# Designing a nanobody against a Laceyella DUF2606 domain-containing protein

The target is a DUF2606 domain-containing protein from Laceyella.

Target sequence: MRILAGILACFILAGCAHEESKQPKLSPVTIRVLDQEGKPVSRIAVGIEAVIPEEERDSVGAIPKAGLTNENGEIKDQLVPGKKYIIQLGSKKKEVVITDKPMIVELTK

Starting nanobody, numbered sequentially rather than by an antibody scheme: QLQLVESGGGLVQAGGSMRLSCAASRNIGFFAMGWHRQAPGKQRELVAKIFGDSTGYADSVKGRFTISRDNTKNTVYLQMNSLKVEDTAVYYCAAVDFSGDSYYWGQGTQVTVSS

Computed backbone of the complex, before any changes:
């Protein structure tokens, strides 16, 4: 029978094996909450949610991550570079795109 | 550490209503919460979520299910109306915080909708 089918399968198998093992890299993000005088706000709830792509608009997505700011008014997380997120403080929402370098996202209470 | 315990499941006729409860071991005002379900042979799916005053629903349950919470009782609810046989599943309460993208899960409660 044809060696071409076997060669194609072998070529595809070699390529597929390498592409499946890569995990996405994460980038550190600090969310900082300040009051109107620029002072840190501790123990306030912040939510983080990935923006649902338009092709998946019928999806409910996932439960947002949520937690309280520490005594420095901060929450630290690891997020996917290049991906858009909504950061929520009470009724306020801020969209950000995460870069491949450490970043600070500031919110004002 | 957060512990979640679901209750309120059981058998109900199609078209009926049922309310599930999820009791938390500590204050939940700072958590995002949700309800997932898993039907036999299917993957677990999120059906409702709540954070602060924001709620979200899967299209399959919009207009029929309502998620709510009572922070004074550390409890999240799922009100399920106009139930269909397709809603038959084990329902799980879940919570997420920033400590590493880890989910806290309850043990689940069975909902069976008979025709």
């Amino acid at each position: 029978m044809r060696i071409l089918a076997g060669i194609l399968a072998c070529f595809i198998l070699a390529g597929c094996a390498h592409e499946e093992s890569k995990q996405p890299k994460l980038s550190p993000v600090t969310i900082r909450v300040l009051d109107q005088e620029g002072k840190p706000v501790s123990r306030i709830a912040v939510g983080i949610e990935a923006v649902i792509p338009e092709e998946e608009r019928d999806s409910v997505g996932a439960i947002p991550k949520a937690g309280l700011t520490n005594e420095n008014g901060e929450i630290k997380d690891q997020l996917v570079p290049g991906k858009k997120y909504i950061i929520q403080l009470g009724s306020k929402k801020k969209e950000v795109v995460i870069t491949d370098k450490p970043m600070i996202v500031e919110l004002t209470k | 550490q957060l512990q979640l315990v679901e209750s309120g499941g059981g058998l109900v006729q199609a078209g009926g209503s049922m309310r599930l409860s999820c009791a938390a071991s500590r204050n939940i005002g700072f958590f995002a919460m949700g309800w997932h379900r898993q039907a036999p042979g299917k993957q677990r799916e999120l059906v409702a979520k709540i954070f602060g005053d924001s709620t979200g629903y899967a299209d399959s349950v919009k207009g029929r299910f309502t998620i709510s919470r009572d922070n004074t009782k550390n409890t999240v609810y799922l009100q399920m109306n106009s139930l269909k046989v397709e809603d038959t599943a084990v329902y799980y309460c879940a919570a997420v915080d920033f400590s590493g993208d880890s989910y806290y899960w309850g043990q689940g409660t069975q909902v069976t909708v008979s025709s």

Every structure and binding outcome here is a prediction from a modeled interface, not a measurement.

## CDR1 and CDR3 around the target's Ile63–Gly67 stretch

The binder's Ala32, in CDR1, rests against target Pro64. Would Ala32→Leu make the binder better? Probably not; it is predicted to be far worse than the starting design. No reliable bound arrangement emerges, which suggests that leucine is too bulky for this space.

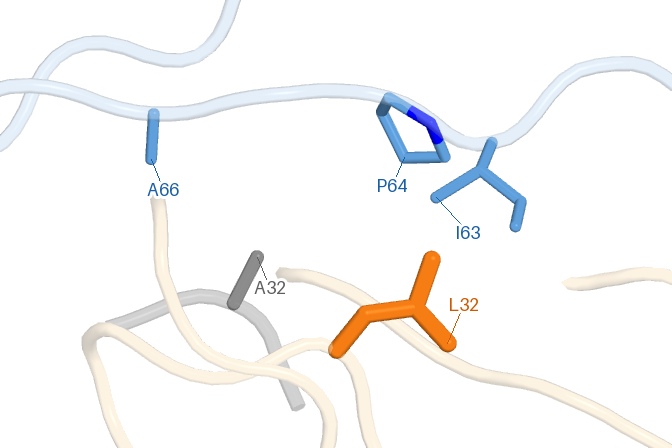
Ala32→Leu, with the old side chain in gray, the new one in orange, and target Ile63, Pro64 and Ala66 in blue. Each close-up shows one of several predicted models, with close polar atoms joined by dashes; the text counts only contacts that most of the models share.

In the binder's CDR3, Val96 touches target Ile63 and Lys65. What's the binding verdict on Val96→Lys? Favorable: predicted binding is stronger, and this variant becomes the incumbent, the best design so far and the base for the next swap. Lysine keeps the contact with Ile63 but loses the one with Lys65, so the contacts do not explain the gain.

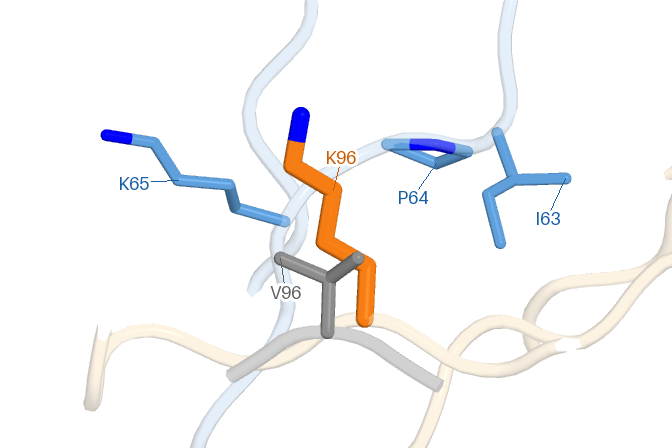
Val96→Lys beside target Ile63, Pro64 and Lys65.

Next along CDR3, Asp97 only grazes target Lys65 and Ala66. In what direction, if any, would Asp97→Tyr move binding? Predicted binding stays about where it is, and the incumbent stands. Tyrosine settles against target Gly67, but that contact apparently adds little.

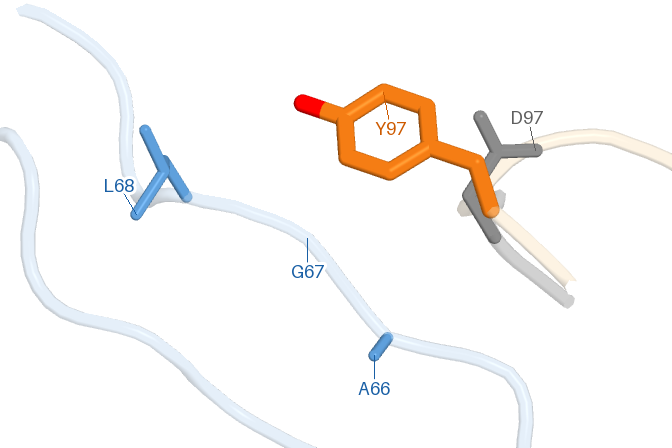
Asp97→Tyr beside target Ala66, Gly67 and Leu68.

Ala94, at the base of CDR3, hardly reaches target Ile63. Does Ala94→Phe weaken or strengthen the binder's grip? It weakens the predicted grip greatly, and alanine stays. The variant has no dependable modeled position on the target, probably because there is no room for a ring here.

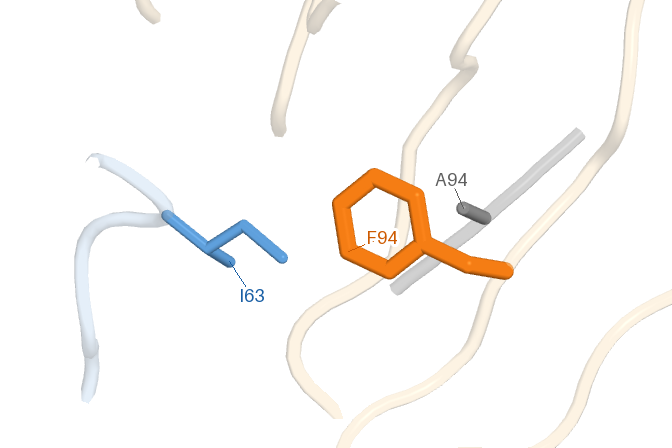
Ala94→Phe beside target Ile63.

Phe98 in CDR3 lies against target Ile48, Lys65, Ala66, Gly67, Ile75 and Asp77, and its backbone hydrogen-bonds to that of Ala66. Would Phe98→Met make the binder better? Probably not; predicted binding looks unchanged, so phenylalanine remains. Methionine keeps the hydrogen bond and every contact except Asp77, suggesting that a long, flexible hydrophobic chain can stand in for the ring.

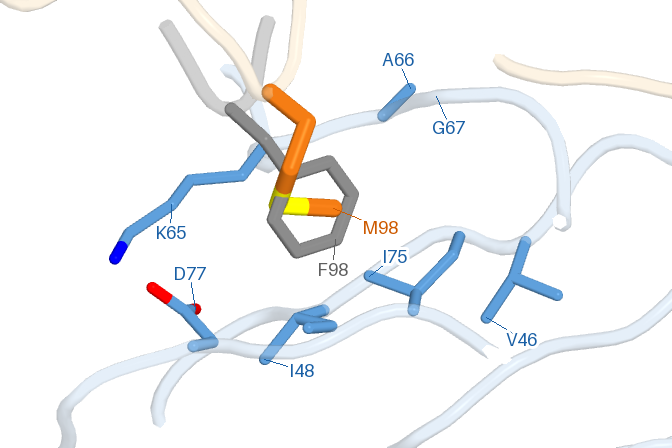
Phe98→Met among target Val46, Ile48, Lys65, Ala66, Gly67, Ile75 and Asp77.

Tyr103, near the end of CDR3, leans on target Ile63. What's the binding verdict on Tyr103→Phe? Unfavorable: predicted binding is weaker, and the swap is dropped. The ring still meets Ile63, although binder Lys49 no longer packs against target Val60. Removing the hydroxyl may cost a polar group that suits this spot.

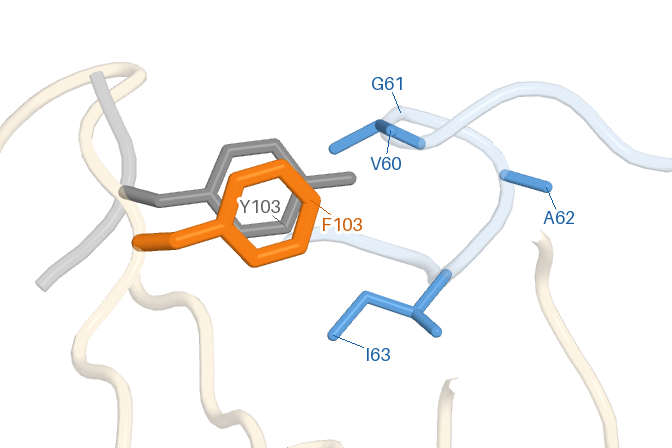
Tyr103→Phe beside target Val60, Gly61, Ala62 and Ile63.

## The CDR2 contact patch and the neighboring target loop

Phe51 in CDR2 covers target Ala45, Val46, Gly47, Ala66 and Gln88, with a backbone hydrogen bond to Gln88. In what direction, if any, would Phe51→Ser move binding? Sharply downward, by prediction, so the incumbent holds. No trustworthy complex emerges. Glycine and alanine leave a fairly flat surface on the target's strands, which a ring can cover and a small, polar serine probably cannot.

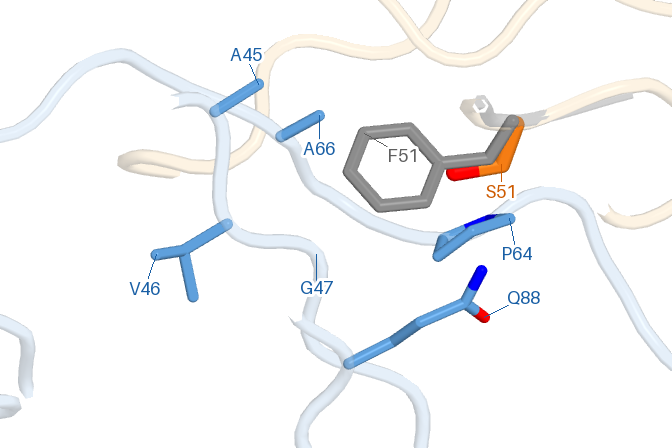
Phe51→Ser, with the variant laid onto the earlier design's pose, near target Ala45, Val46, Gly47, Pro64, Ala66 and Gln88.

The binder's Tyr103 has just one packing partner, target Ile63. Does Tyr103→Glu weaken or strengthen the grip? Neither; the predicted grip is essentially unchanged, and tyrosine is kept. Glutamate makes no lasting contact with the target. Since phenylalanine fares worse despite keeping a ring, polarity may matter more here than packing.

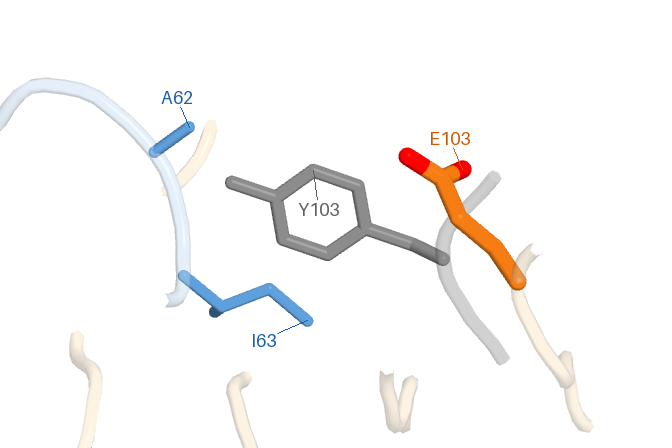
Tyr103→Glu beside target Ala62 and Ile63.

In CDR1, Ala32 still sits against target Pro64. Would Ala32→Gly make the binder better? Probably, yes: predicted binding improves, and Gly32 joins Lys96 in the incumbent. Glycine only brushes target Ile63, Pro64 and Ala66. Binder Phe30 gains a backbone hydrogen bond with target Gly67, and binder Tyr103 bonds to the backbone of target Ile63, while binder Phe98 loses its bond to Ala66. Removing the methyl group may let the surfaces settle together more snugly.

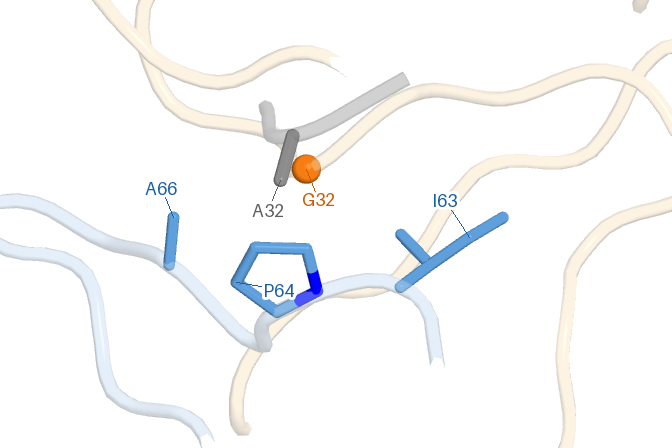
Ala32→Gly beside target Ile63, Pro64 and Ala66.

The new incumbent's Ala94 makes only glancing contact with target Ile63. What's the binding verdict on Ala94→Leu? Unfavorable: predicted binding is much weaker, and alanine stays. Leucine does reach Ile63, and binder Phe98 regains its bond to target Ala66. However, binder His36 loses its packing with Ile63, binder Tyr103 loses its hydrogen bond, and binder Lys96 leaves target Pro64. As with phenylalanine here, the added bulk seems to crowd the interface.

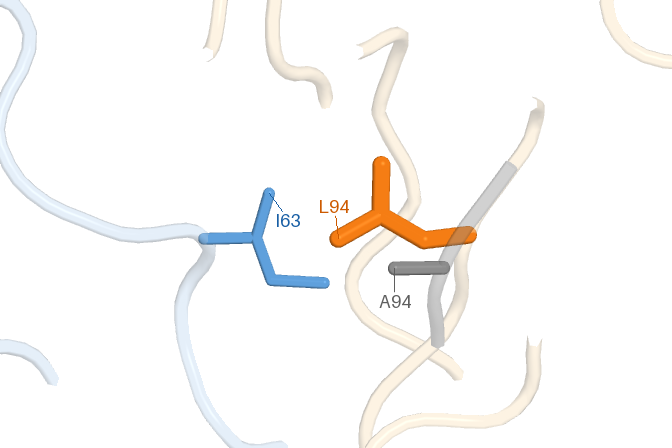
Ala94→Leu beside target Ile63.

## CDR2 and CDR3 against the target's strands

The binder's Phe98 occupies a patch that includes target Ile48, Ile75 and Asp77. In what direction, if any, would Phe98→Asp move binding? Steeply downward in the prediction, so the swap is discarded. Aspartate merely skims target Ala66, and other losses include binder Phe30's bond to target Gly67. A short, charged side chain probably cannot cover the isoleucines, and Asp77 may repel it.

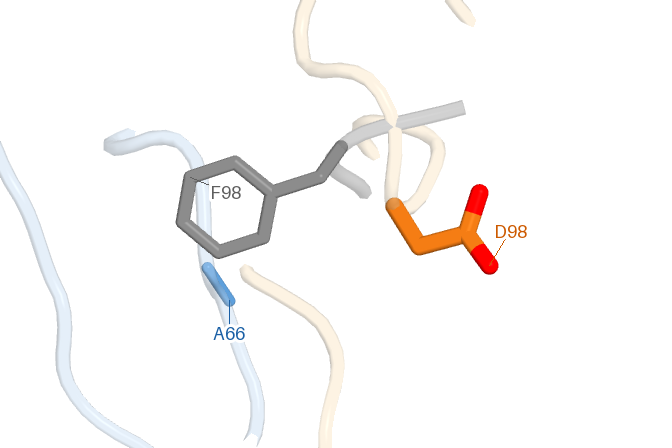
Phe98→Asp near target Ala66, with the old binder laid onto the new pose.

The binder's Phe51 spans target Ala45 through Gly47, along with Ala66 and Gln88. Does Phe51→Ile weaken or strengthen the grip? It weakens the modeled grip severely, and phenylalanine remains. Isoleucine touches only target Gly47 and Pro64, and binder Lys96 loses its packing with target Ile63 and Pro64. Being hydrophobic appears to be insufficient without the ring's breadth.

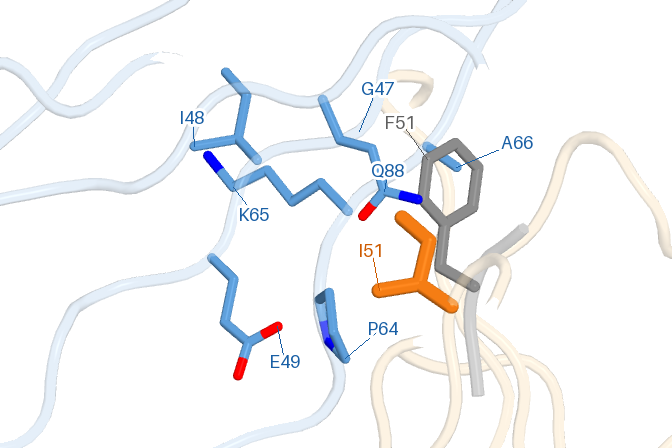
Phe51→Ile among target Gly47, Ile48, Glu49, Pro64, Lys65, Ala66 and Gln88.

Asp97 in CDR3 has little contact with target Lys65 and Ala66. Would Asp97→Gly make the binder better? Probably not; the prediction looks worse, and aspartate stays. Glycine has just as little contact. Binder Phe98 recovers its bond to target Ala66, but binder Lys96 loses target Pro64 and binder Tyr103 loses its bond to target Ile63. Since tyrosine is tolerated in an earlier trial, the trouble may be that glycine loosens the loop.

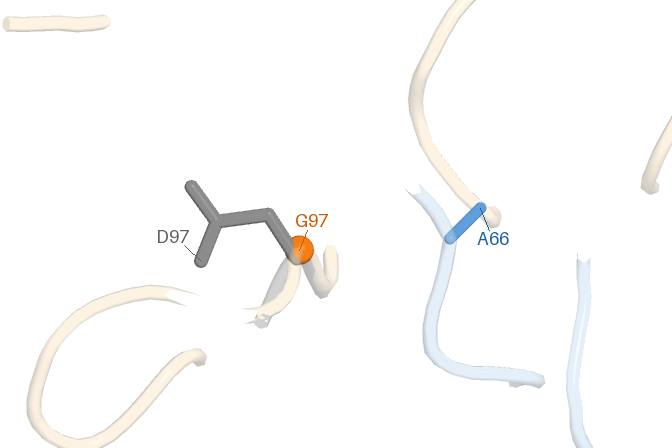
Asp97→Gly beside target Ala66.

Besides covering the target's Ala45–Gly47 strand, binder Phe51 hydrogen-bonds to target Gln88. What's the binding verdict on Phe51→Leu? Unfavorable: computed binding is far weaker, and the incumbent stands. Leucine meets target Gly47, Pro64 and Ala66 but misses Ala45, Val46 and Gln88. Together with serine and isoleucine, it points to a need for a broad, flat side chain.

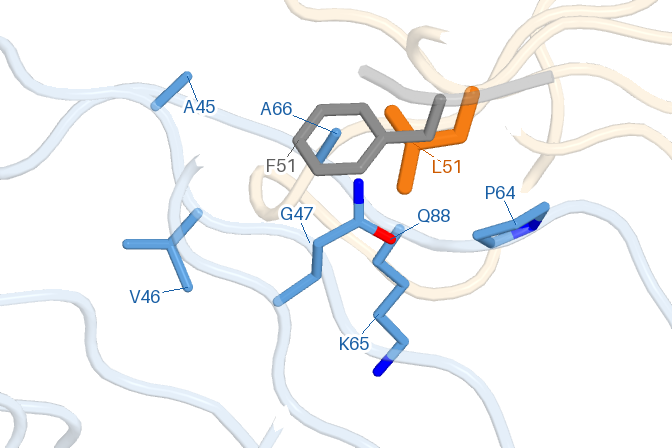
Phe51→Leu among target Ala45, Val46, Gly47, Pro64, Lys65, Ala66 and Gln88.

## Along the target's Val60–Pro64 loop

Gly32 in CDR1 lightly touches target Ile63, Pro64 and Ala66. In what direction, if any, would Gly32→Tyr move binding? Far downward, by prediction, so glycine is kept. As with leucine here, no convincing bound structure emerges. Glycine beats alanine and both large residues fare badly, which suggests that the target needs this space.

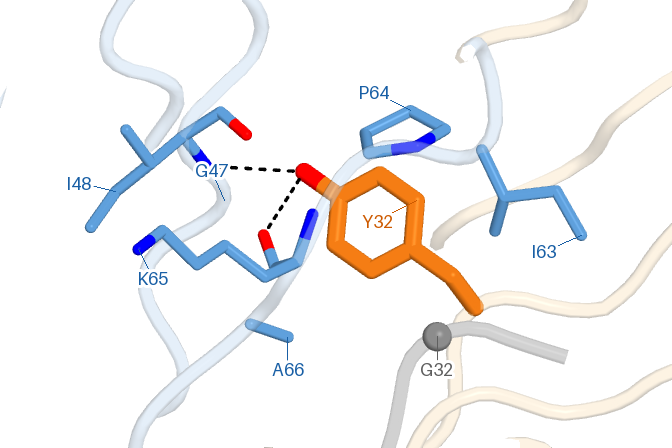
Gly32→Tyr among target Gly47, Ile48, Ile63, Pro64, Lys65 and Ala66.

The incumbent's Tyr103 both rests on target Ile63 and hydrogen-bonds to its backbone. Does Tyr103→Trp weaken or strengthen the grip? It weakens the expected grip greatly, and tyrosine stays. Tryptophan keeps the packing but not the bond. Binder Phe98 regains its bond to target Ala66, but binder Phe30 and Ser54 lose theirs to target Gly67 and Lys93, respectively. The larger ring, lacking a hydroxyl, may shift the whole fit.

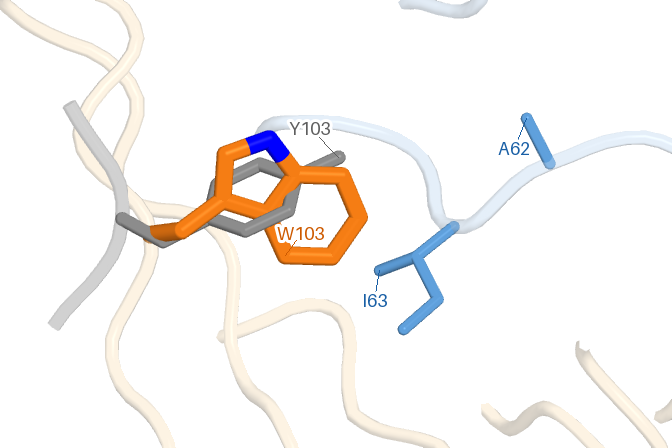
Tyr103→Trp beside target Ala62 and Ile63.

Tyr57 in CDR2 just brushes target Val60. Would Tyr57→Ile make the binder better? Probably, yes: predicted binding is stronger, and the swap enters the incumbent. Isoleucine touches Val60 only lightly too, so the contacts leave this gain unexplained.

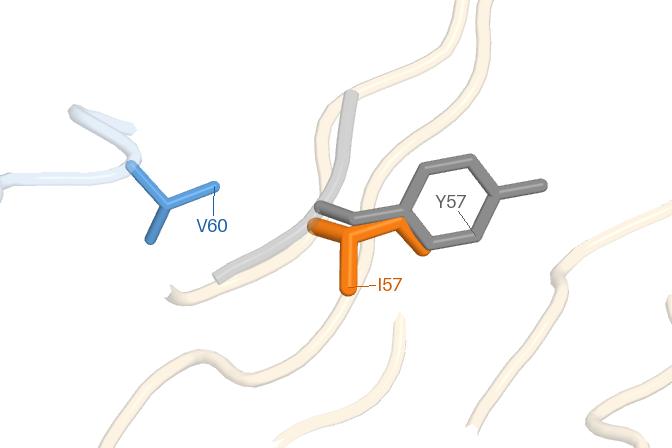
Tyr57→Ile beside target Val60.

## The whole interface

The best design overall carries Ala32→Gly + Tyr57→Ile + Val96→Lys, and it is predicted to bind far better than the starting nanobody.

Final sequence: QLQLVESGGGLVQAGGSMRLSCAASRNIGFFGMGWHRQAPGKQRELVAKIFGDSTGIADSVKGRFTISRDNTKNTVYLQMNSLKVEDTAVYYCAAKDFSGDSYYWGQGTQVTVSS

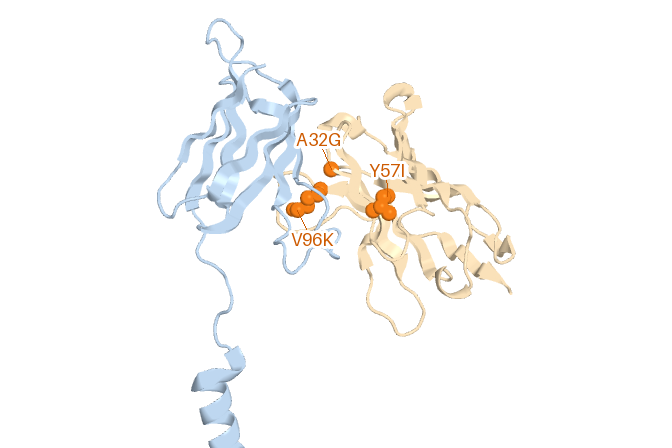
The final complex, with the target in pale blue, the binder in pale orange, and the side chains that differ from the start as orange spheres.

## What this target wants from a binder

The predictions favor two hydrophobic anchors on the target's strands. Binder position 51 prefers phenylalanine's flat ring over target Ala45–Gly47, with serine, isoleucine and leucine all far behind. Position 98 accepts phenylalanine or methionine against target Ile48 and Ile75, but aspartate is costly.

Around target Ile63 and Pro64, the predictions favor leaving room, with glycine at binder position 32 and alanine at 94. They also favor lysine over valine at 96 and isoleucine over tyrosine at 57, for unclear reasons. Tyrosine suits 103; glutamate matches it in a design with Ala32, where tyrosine's hydrogen bond is absent.

Other modeled contacts come from positions these trials never vary. Binder His36, Leu46 and Ala58 pack against the target's loop, while binder Lys49 bonds to that loop's backbone and forms a salt bridge with target Glu49. Binder Phe30 and Ser54 add hydrogen bonds to the target's strands.

The predictions argue against bulk at binder positions 32 and 94, losing the ring at 51, aspartate at 98, glycine at 97, and phenylalanine or tryptophan at 103.